Side-chain changes in a minibinder against a Thalassospira toxin family protein

The target is a nucleotidyl transferase of the AbiEii/AbiGii toxin family from Thalassospira, or possibly one domain of it. Its site combines helices and loops, with nonpolar side chains, exposed backbone and several charged residues.

Target sequence: MVTSLEDLVVGLNRFADHFAEYLDRFVIIGGTACRIILDENAVTARTTKDLDIVLCLDTTNRVDENFATALLEFIEAGEYEARTRATGKQEYYRFESPKVEGYPVMLEFFSRRPNSLPLTDEKIKCRLVVESDLMSLSAILLDDDYYAALITNKTLMRGLPILNEDLLIPFKARAHIDLERKRANGDPAVKSKDINKHRADIIRLLALIPANRRVELAEPIVRDIGMFINKLCAEEFPTQDVVRGLTLDVVVEALETIYQVGRNDYPFIADDNIVVP

Starting binder, 70 residues: GFAAFRRFIARQATAGKLNFEDSLRALRAVPGFEGAEPFFKKKFRELMKTEITQWTVLQLLNEVEDEANI

Modelled complex:
């Protein structure tokens, strides 16, 4: 049974309608993408409030003014509070606490191109610009291999461009590894529920991939999946709590087969140089 | 028991080796599931006409287990 977009994320129908002419400009990822994929296949998914978005701009020229205007209009209409981190190489924006009812509670935008989201421009009406902690997602998208894979793996579902499960699993695996490194380094902000949510999403998504599917990815992405599998085995994660009857051995064997990597090919290393900003 | 049967079927699906004869033989080795054989045969044939995923395999296995509890 397929849940309406509005029941998945408040305001998602409004978002989809507003950006209907700009489907080549972004891709939905994260928990919302996961929920849409799982709901399309009648699998119960965890609740999420966030709408994670990646700007997919193919040009080296100026930002598409029509898309930028549409984005500003949406943010202004919802009367969001904005938070940003811009480093000159990438832009990250979080829009939250909309004052207008029926808008998504939180929107996160990321662009690896500078000046793609001109929130400091006079076109932005939000007065509160506060640096916030970056999610590990922004670090992942700086990697050229991940970005290239994202572009080739977006799929139109329910009228929205969504990162399909073939790459969504690798993205979540990398996010999990980044959190484990933060925890190993004593970061007090890392919570057990955050550690578990990406793994749970992977297990649910894995169940939906055709058994004979083989996914070809760049070696750095395969390495990250390999480290994820290695860590999953070492912890003996209780996969059956997530999906009845799907044992750890089956999950590991399926991941090894689909992503063509062995559980001991890339041992998890807590002190890796990969830094999550 | 049935847990071992679940793992066998799931592994066969992952390997691309899922087939009727071996699956039925494996079910017959599980005590207490004799009455569920007609149901299993029907559901397994339906499964083989679809794109097989771990989810569709697990749904079949759950339905067979529930059938056996009647």
């Amino acid at each position: 049974m397929v849940t309406s977009l509005e029941d998945l994320v408040v305001g998602l129908n409004r978002f989809a309608d507003h950006f209907a002419e700009y489907l080549d400009r972004f891709v939905i990822i994260g928990g919302t993408a996961c929920r849409i994929i799982l709901d399309e296949n009648a699998v119960t998914a965890r609740t999420t409030k966030d709408l994670d978005i990646v700007l997919c701009l193919d040009t080296t020229n100026r930002v598409d003014e029509n898309f930028a205007t549409a984005l500003l209009e949406f943010i202004e209409a919802g009367e969001y509070e904005a938070r940003t981190r811009a480093t000159g190489k990438q832009e990250y924006y979080r829009f939250e606490s909309p004052k207008v009812e029926g808008y998504p509670v939180m929107l996160e935008f990321f662009s690896r191109r500078p000046n793609s989201l001109p929130l400091t421009d006079e076109k932005i009406k939000c007065r509160l610009v506060v640096e916030s902690d970056l999610m590990s997602l922004s670090a992942i998208l700086l990697d050229d291999d991940y970005y290239a894979a994202l572009i080739t793996n977006k799929t139109l579902m329910r009228g929205l461009p969504i990162l399909n499960e073939d790459l969504l699993i690798p993205f979540k695996a990398r996010a999990h590894i980044d959190l484990e490194r933060k925890r190993a380094n004593g970061d007090p902000a890392v919570k057990s529920k955050d550690i578990n949510k990406h793994r749970a999403d992977i297990i649910r998504l894995l169940a939906l991939i055709p058994a004979n599917r083989r996914v070809e990815l760049a070696e750095p992405i395969v390495r990250d999946i390999g480290m994820f599998i290695n860590k999953l085995c070492a912890e003996e994660f209780p996969t059956q709590d997530v999906v009845r009857g799907l044992t750890l051995d089956v999950v590991v064997e399926a991941l090894e087969t689909i992503y063509q990597v062995g559980r001991n090919d890339y041992p998890f290393i807590a002190d890796d140089n990969i830094v999550v900003p | 028991g049935f847990a071992a049967f679940r793992r066998f079927i799931a592994r066969q699906a992952t390997a691309g080796k899922l087939n009727f004869e071996d699956s039925l033989r494996a079910l017959r080795a599980v005590p207490g599931f004799e009455g569920a054989e007609p149901f299993f045969k029907k559901k397994f044939r339906e499964l083989m006409k679809t794109e097989i995923t771990q989810w569709t395999v697990l749904q079949l296995l759950n339905e067979v287990e529930d059938e056996a509890n009647i």

All structures and binding effects here, however plausible, are computed rather than measured. Each step changes the binder and is compared with the running best, initially the starting design.

Step 1. Binder loop residue I52 has no steady target contact. What does I52→W do?

Prediction: The modelled interface deteriorates sharply. No reliable pose emerges, so contacts cannot explain why, though the loop may not accommodate a bulky indole.

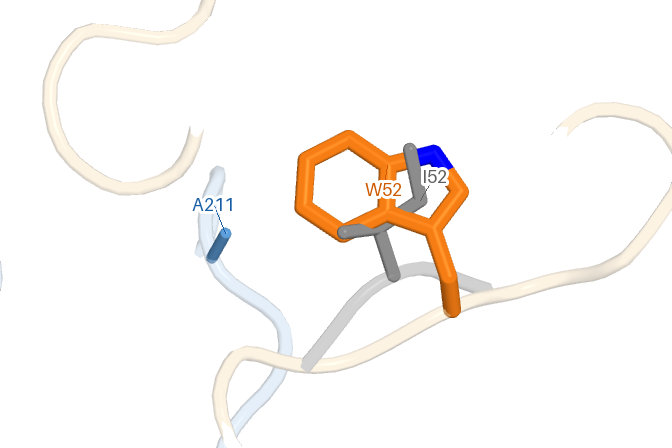
I52→W overlaid on the earlier pose near target A211, with the old side chain gray, the new one orange and the target blue. Only one of the repeated predictions is pictured each time, with dashes for its possible hydrogen bonds; the text follows the consensus of the predictions, so the two can differ.

Step 2. In binder helix 4, Q54 also lacks a lasting contact. How does Q54→Y fare?

Prediction: It scores about level with the running best and is not kept. The pose shifts, and tyrosine meets target A207, A211, V250 and A254, with a backbone hydrogen bond to A207. Binder D66 also pairs with target R244, yet these additions bring no clear benefit.

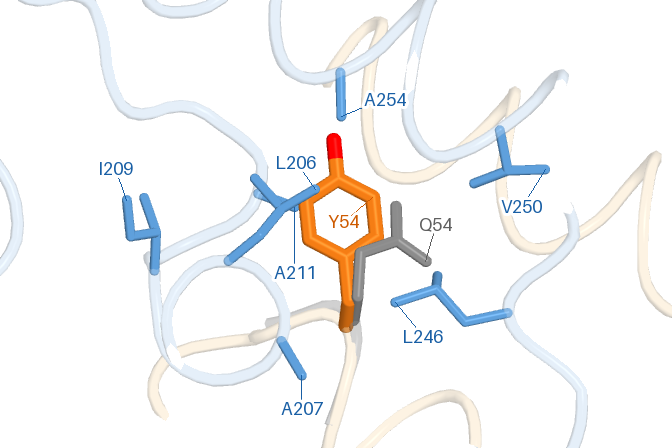
Q54→Y with target A207, A211, V250 and A254.

Step 3. Binder W55, in helix 4, rests against target A207. What follows from W55→R?

Prediction: The variant is predicted to bind better and becomes the running best. In a shifted pose, arginine touches target V43, A207 and L208, its backbone hydrogen-bonding to that of A207, while binder Q54 reaches target L246. A slimmer, flexible side chain may let the helix settle better.

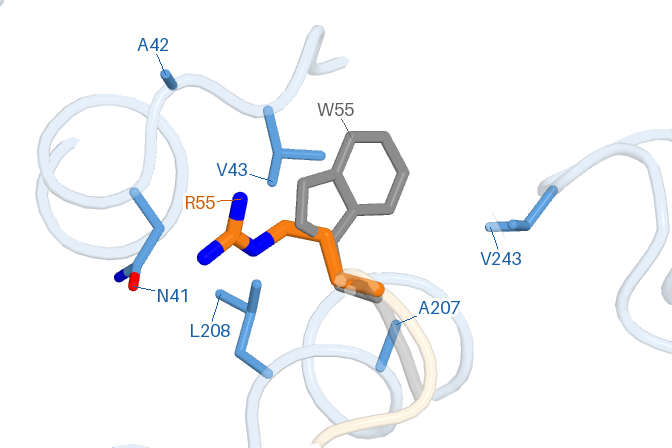
W55→R with target N41, V43, A207 and L208.

Step 4. A10, in binder helix 1, sits against target V250. What is the effect of A10→F?

Prediction: The predicted effect is negative. The ring touches target L246 as well as V250, but binder R11 loses its salt bridge to target D249, and binder R7 leaves target T247. The bulk probably displaces helix 1.

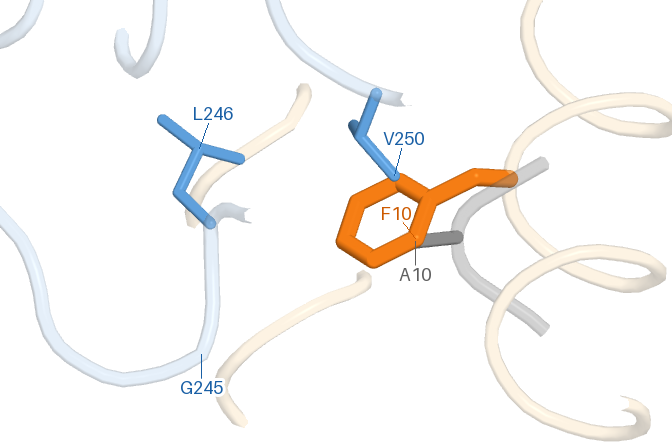
A10→F with target G245, L246 and V250.

Step 5. What about A10→W, at the same contact with target V250?

Prediction: It scores far below the running best and has no dependable pose. An even larger ring plausibly worsens the crowding.

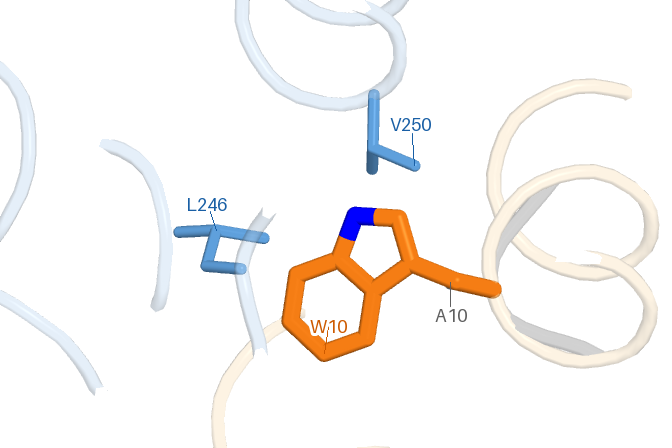
A10→W overlaid on the earlier pose, with target L246 and V250.

Step 6. And what does A10→I do opposite target V250?

Prediction: The modelled interaction gets much weaker, and the binder's placement is uncertain. Isoleucine is smaller than phenylalanine, so size is not the whole explanation. Branching near the backbone may suit this tight helical position poorly.

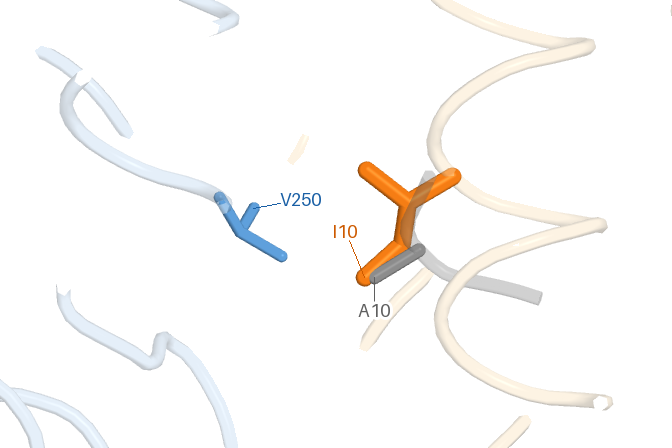
A10→I with target V250.

Step 7. Binder L58, in helix 4, lies against target G245. How does L58→A compare?

Prediction: The modelled interface improves, and the change is carried forward. Alanine still touches G245, while binder R7 gains a salt bridge to target E253 and binder R11 loses its bridge to target D249. A small side chain may fit this target loop more comfortably.

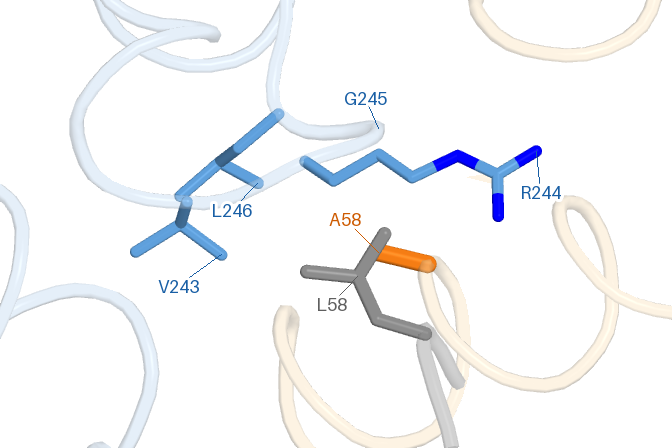
L58→A with target R244, G245 and L246.

Step 8. D66, in binder helix 4, forms a salt bridge with target R244. What happens with D66→E?

Prediction: The variant is predicted to bind worse. The bridge survives, but the one between binder R7 and target E253 disappears. The longer acid may alter how the binder sits.

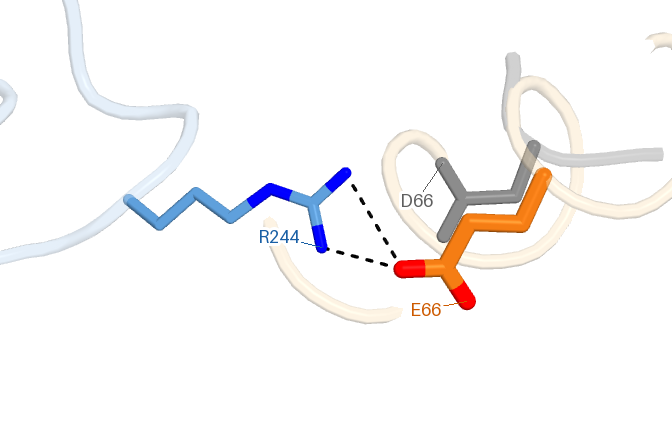
D66→E with target R244.

Step 9. Binder loop residue T53 touches target L208 and I209 and hydrogen-bonds to the A207 backbone. What does T53→F bring?

Prediction: The predicted effect is strongly negative, with no trustworthy pose. Phenylalanine is probably too large for this close approach, and it lacks threonine's hydroxyl.

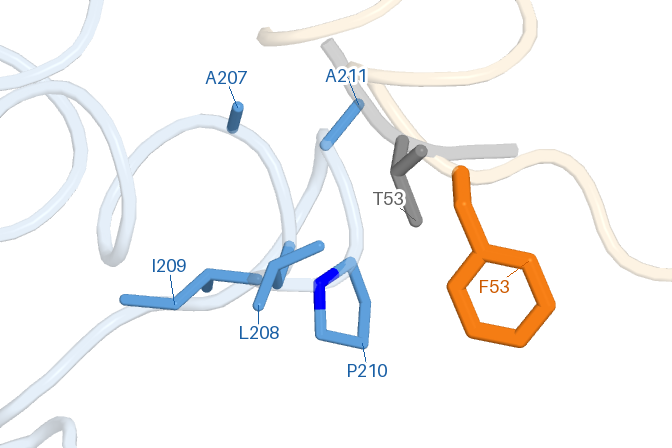
T53→F overlaid on the earlier pose, with target A207, L208 and I209.

Step 10. A13, in binder helix 1, only grazes target A211 and N212. How does A13→Y turn out?

Prediction: The modelled interface deteriorates greatly, and the binder cannot be placed reliably. Alanine's light contact may not mean there is room for a ring.

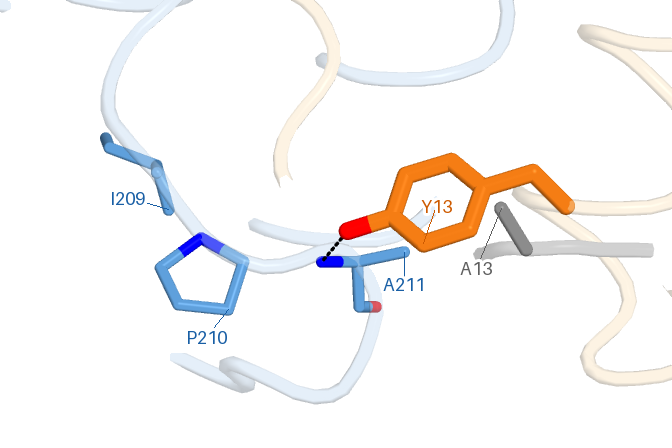
A13→Y with target I209, P210 and A211.

Step 11. Binder D66 still pairs with target R244. Where does D66→Q rank?

Prediction: It scores far below the running best. Glutamine holds no steady contact, and binder R7 again loses its bridge to target E253. Since glutamate costs less, the negative charge probably matters.

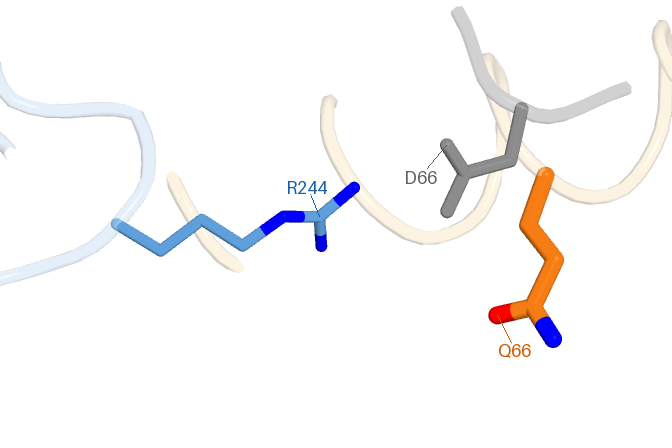
D66→Q with target R244.

Step 12. R6, in binder helix 1, lies near target R244, another positive charge. What results from R6→V?

Prediction: Much worse binding is predicted, without a settled pose. The contacts do not explain this. Arginine may support the binder's own fold, or valine may weaken the helix.

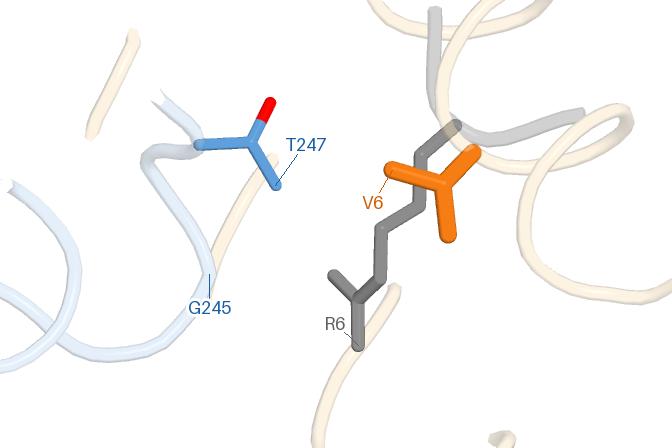
R6→V with target G245 and T247.

Step 13. With R55 and A58 in place, binder Q54 touches target L246 and A254. What does Q54→Y do here?

Prediction: The modelled interaction gets stronger, giving a new running best. Tyrosine lies against target L206, A207, A211 and A254. Its hydroxyl hydrogen-bonds to the A211 backbone, and its own backbone to that of target I209. The same change is neutral in step 2, so the intervening changes probably position the ring to use this nonpolar patch.

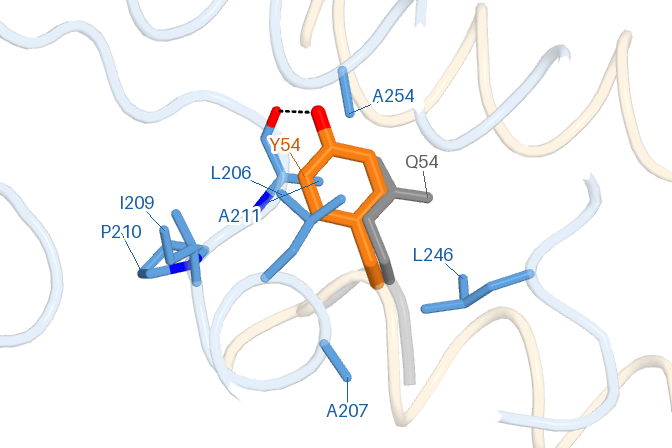
Q54→Y with target L206, A207, I209, A211 and A254.

Step 14. Binder T14, in helix 1, touches target T257 and hydrogen-bonds through its backbone to target R214. What comes of T14→Q?

Prediction: The predicted effect is positive, and the change is kept. Both contacts persist, and binder R7 regains its salt bridge to target E253. The benefit may be indirect, perhaps because glutamine suits a helix better.

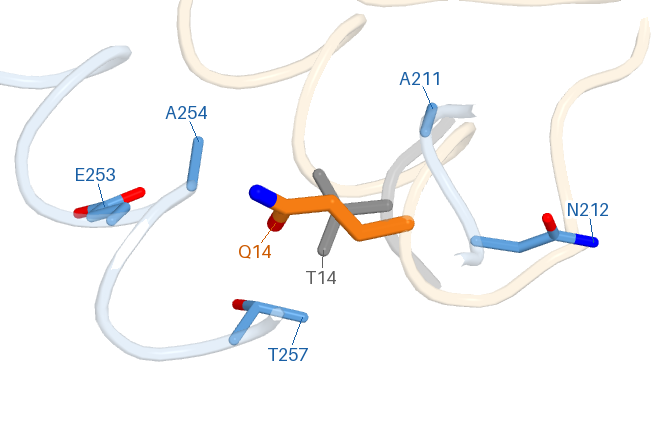
T14→Q with target E253, A254 and T257.

Step 15. Binder T53 now rests against target L208, I209 and P210. How does T53→L perform?

Prediction: It is predicted to bind far worse. Leucine keeps those neighbours, but binder R7 loses its bridge to target E253. As with phenylalanine, a larger, nonpolar side chain may seat the loop poorly.

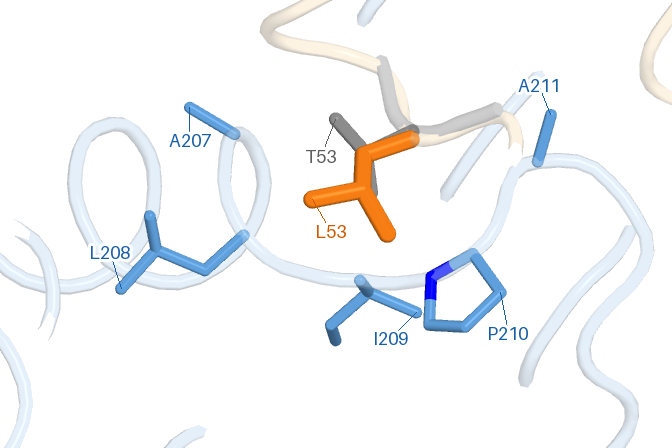
T53→L with target L208, I209 and P210.

Step 16. E65, in binder helix 4, also forms a salt bridge with target R244. What follows from E65→D?

Prediction: The modelled interaction is essentially unchanged, so E65 stays. Aspartate keeps the bridge, suggesting that either acid can reach.

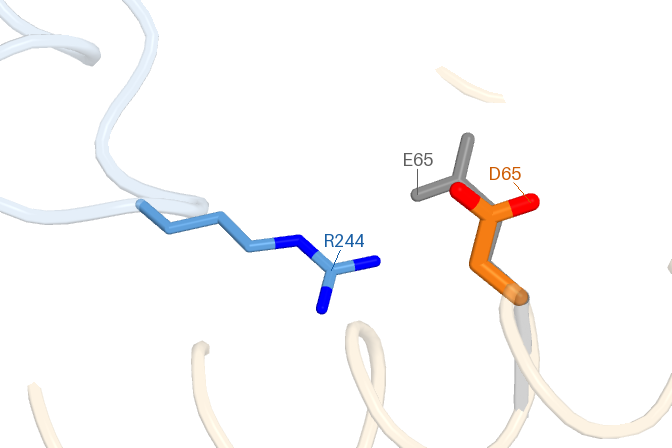
E65→D with target R244.

Step 17. Binder A13 still just brushes target A211 and N212. What is the effect of A13→F?

Prediction: The modelled interface deteriorates sharply. The ring meets target P210 and A211, and new hydrogen bonds appear elsewhere, but those from binder Q14 to target R214 and binder I52 to target A211 vanish. Like tyrosine, it probably crowds the target loop.

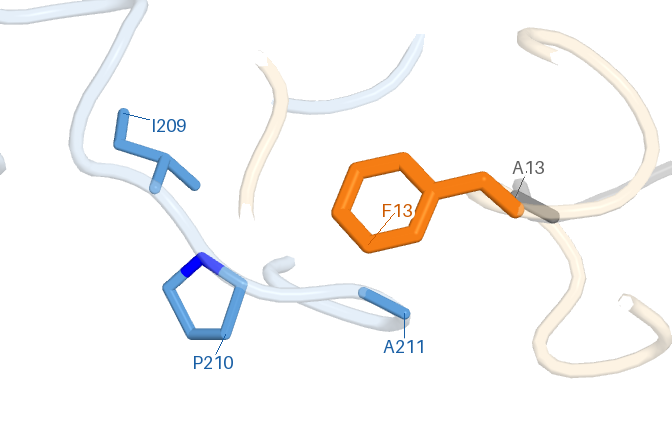
A13→F with target I209, P210 and A211.

The overall best design carries T14→Q/Q54→Y/W55→R/L58→A. It is predicted to bind far better than the start, with a confidently modelled interface.

Final sequence: GFAAFRRFIARQAQAGKLNFEDSLRALRAVPGFEGAEPFFKKKFRELMKTEITYRTVAQLLNEVEDEANI

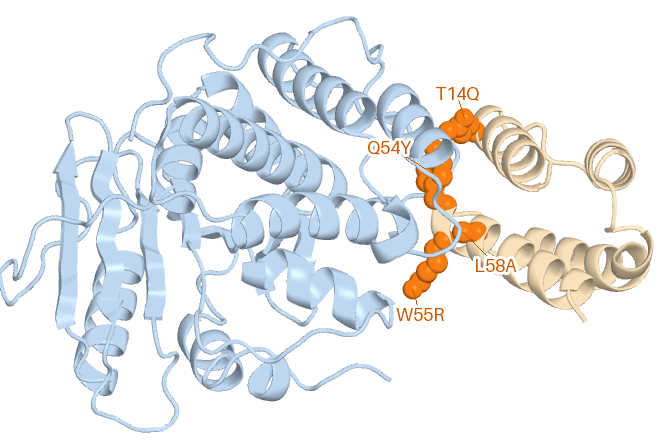
The final complex, with the target pale blue, the binder pale orange and side chains that differ from the start as orange spheres.

The predictions favor a binder whose residues 52 to 55 follow target residues 206 to 211, combining nonpolar packing with backbone hydrogen bonds. Among the variants tried, that means isoleucine at 52, compact threonine at 53, arginine at 55 and, with R55 and A58 present, tyrosine at 54. Alanine is preferred at binder positions 10, 13 and 58, and glutamine at 14.

Around this core, the favored design pairs binder R7 and R11 with the target's acidic D249 and E253 patch. It also sets two acids against target R244: either acid at 65, and aspartate at 66. The predictions argue against enlarging binder positions 10, 13, 52 or 53, removing the charge at 66, or replacing R6 with valine.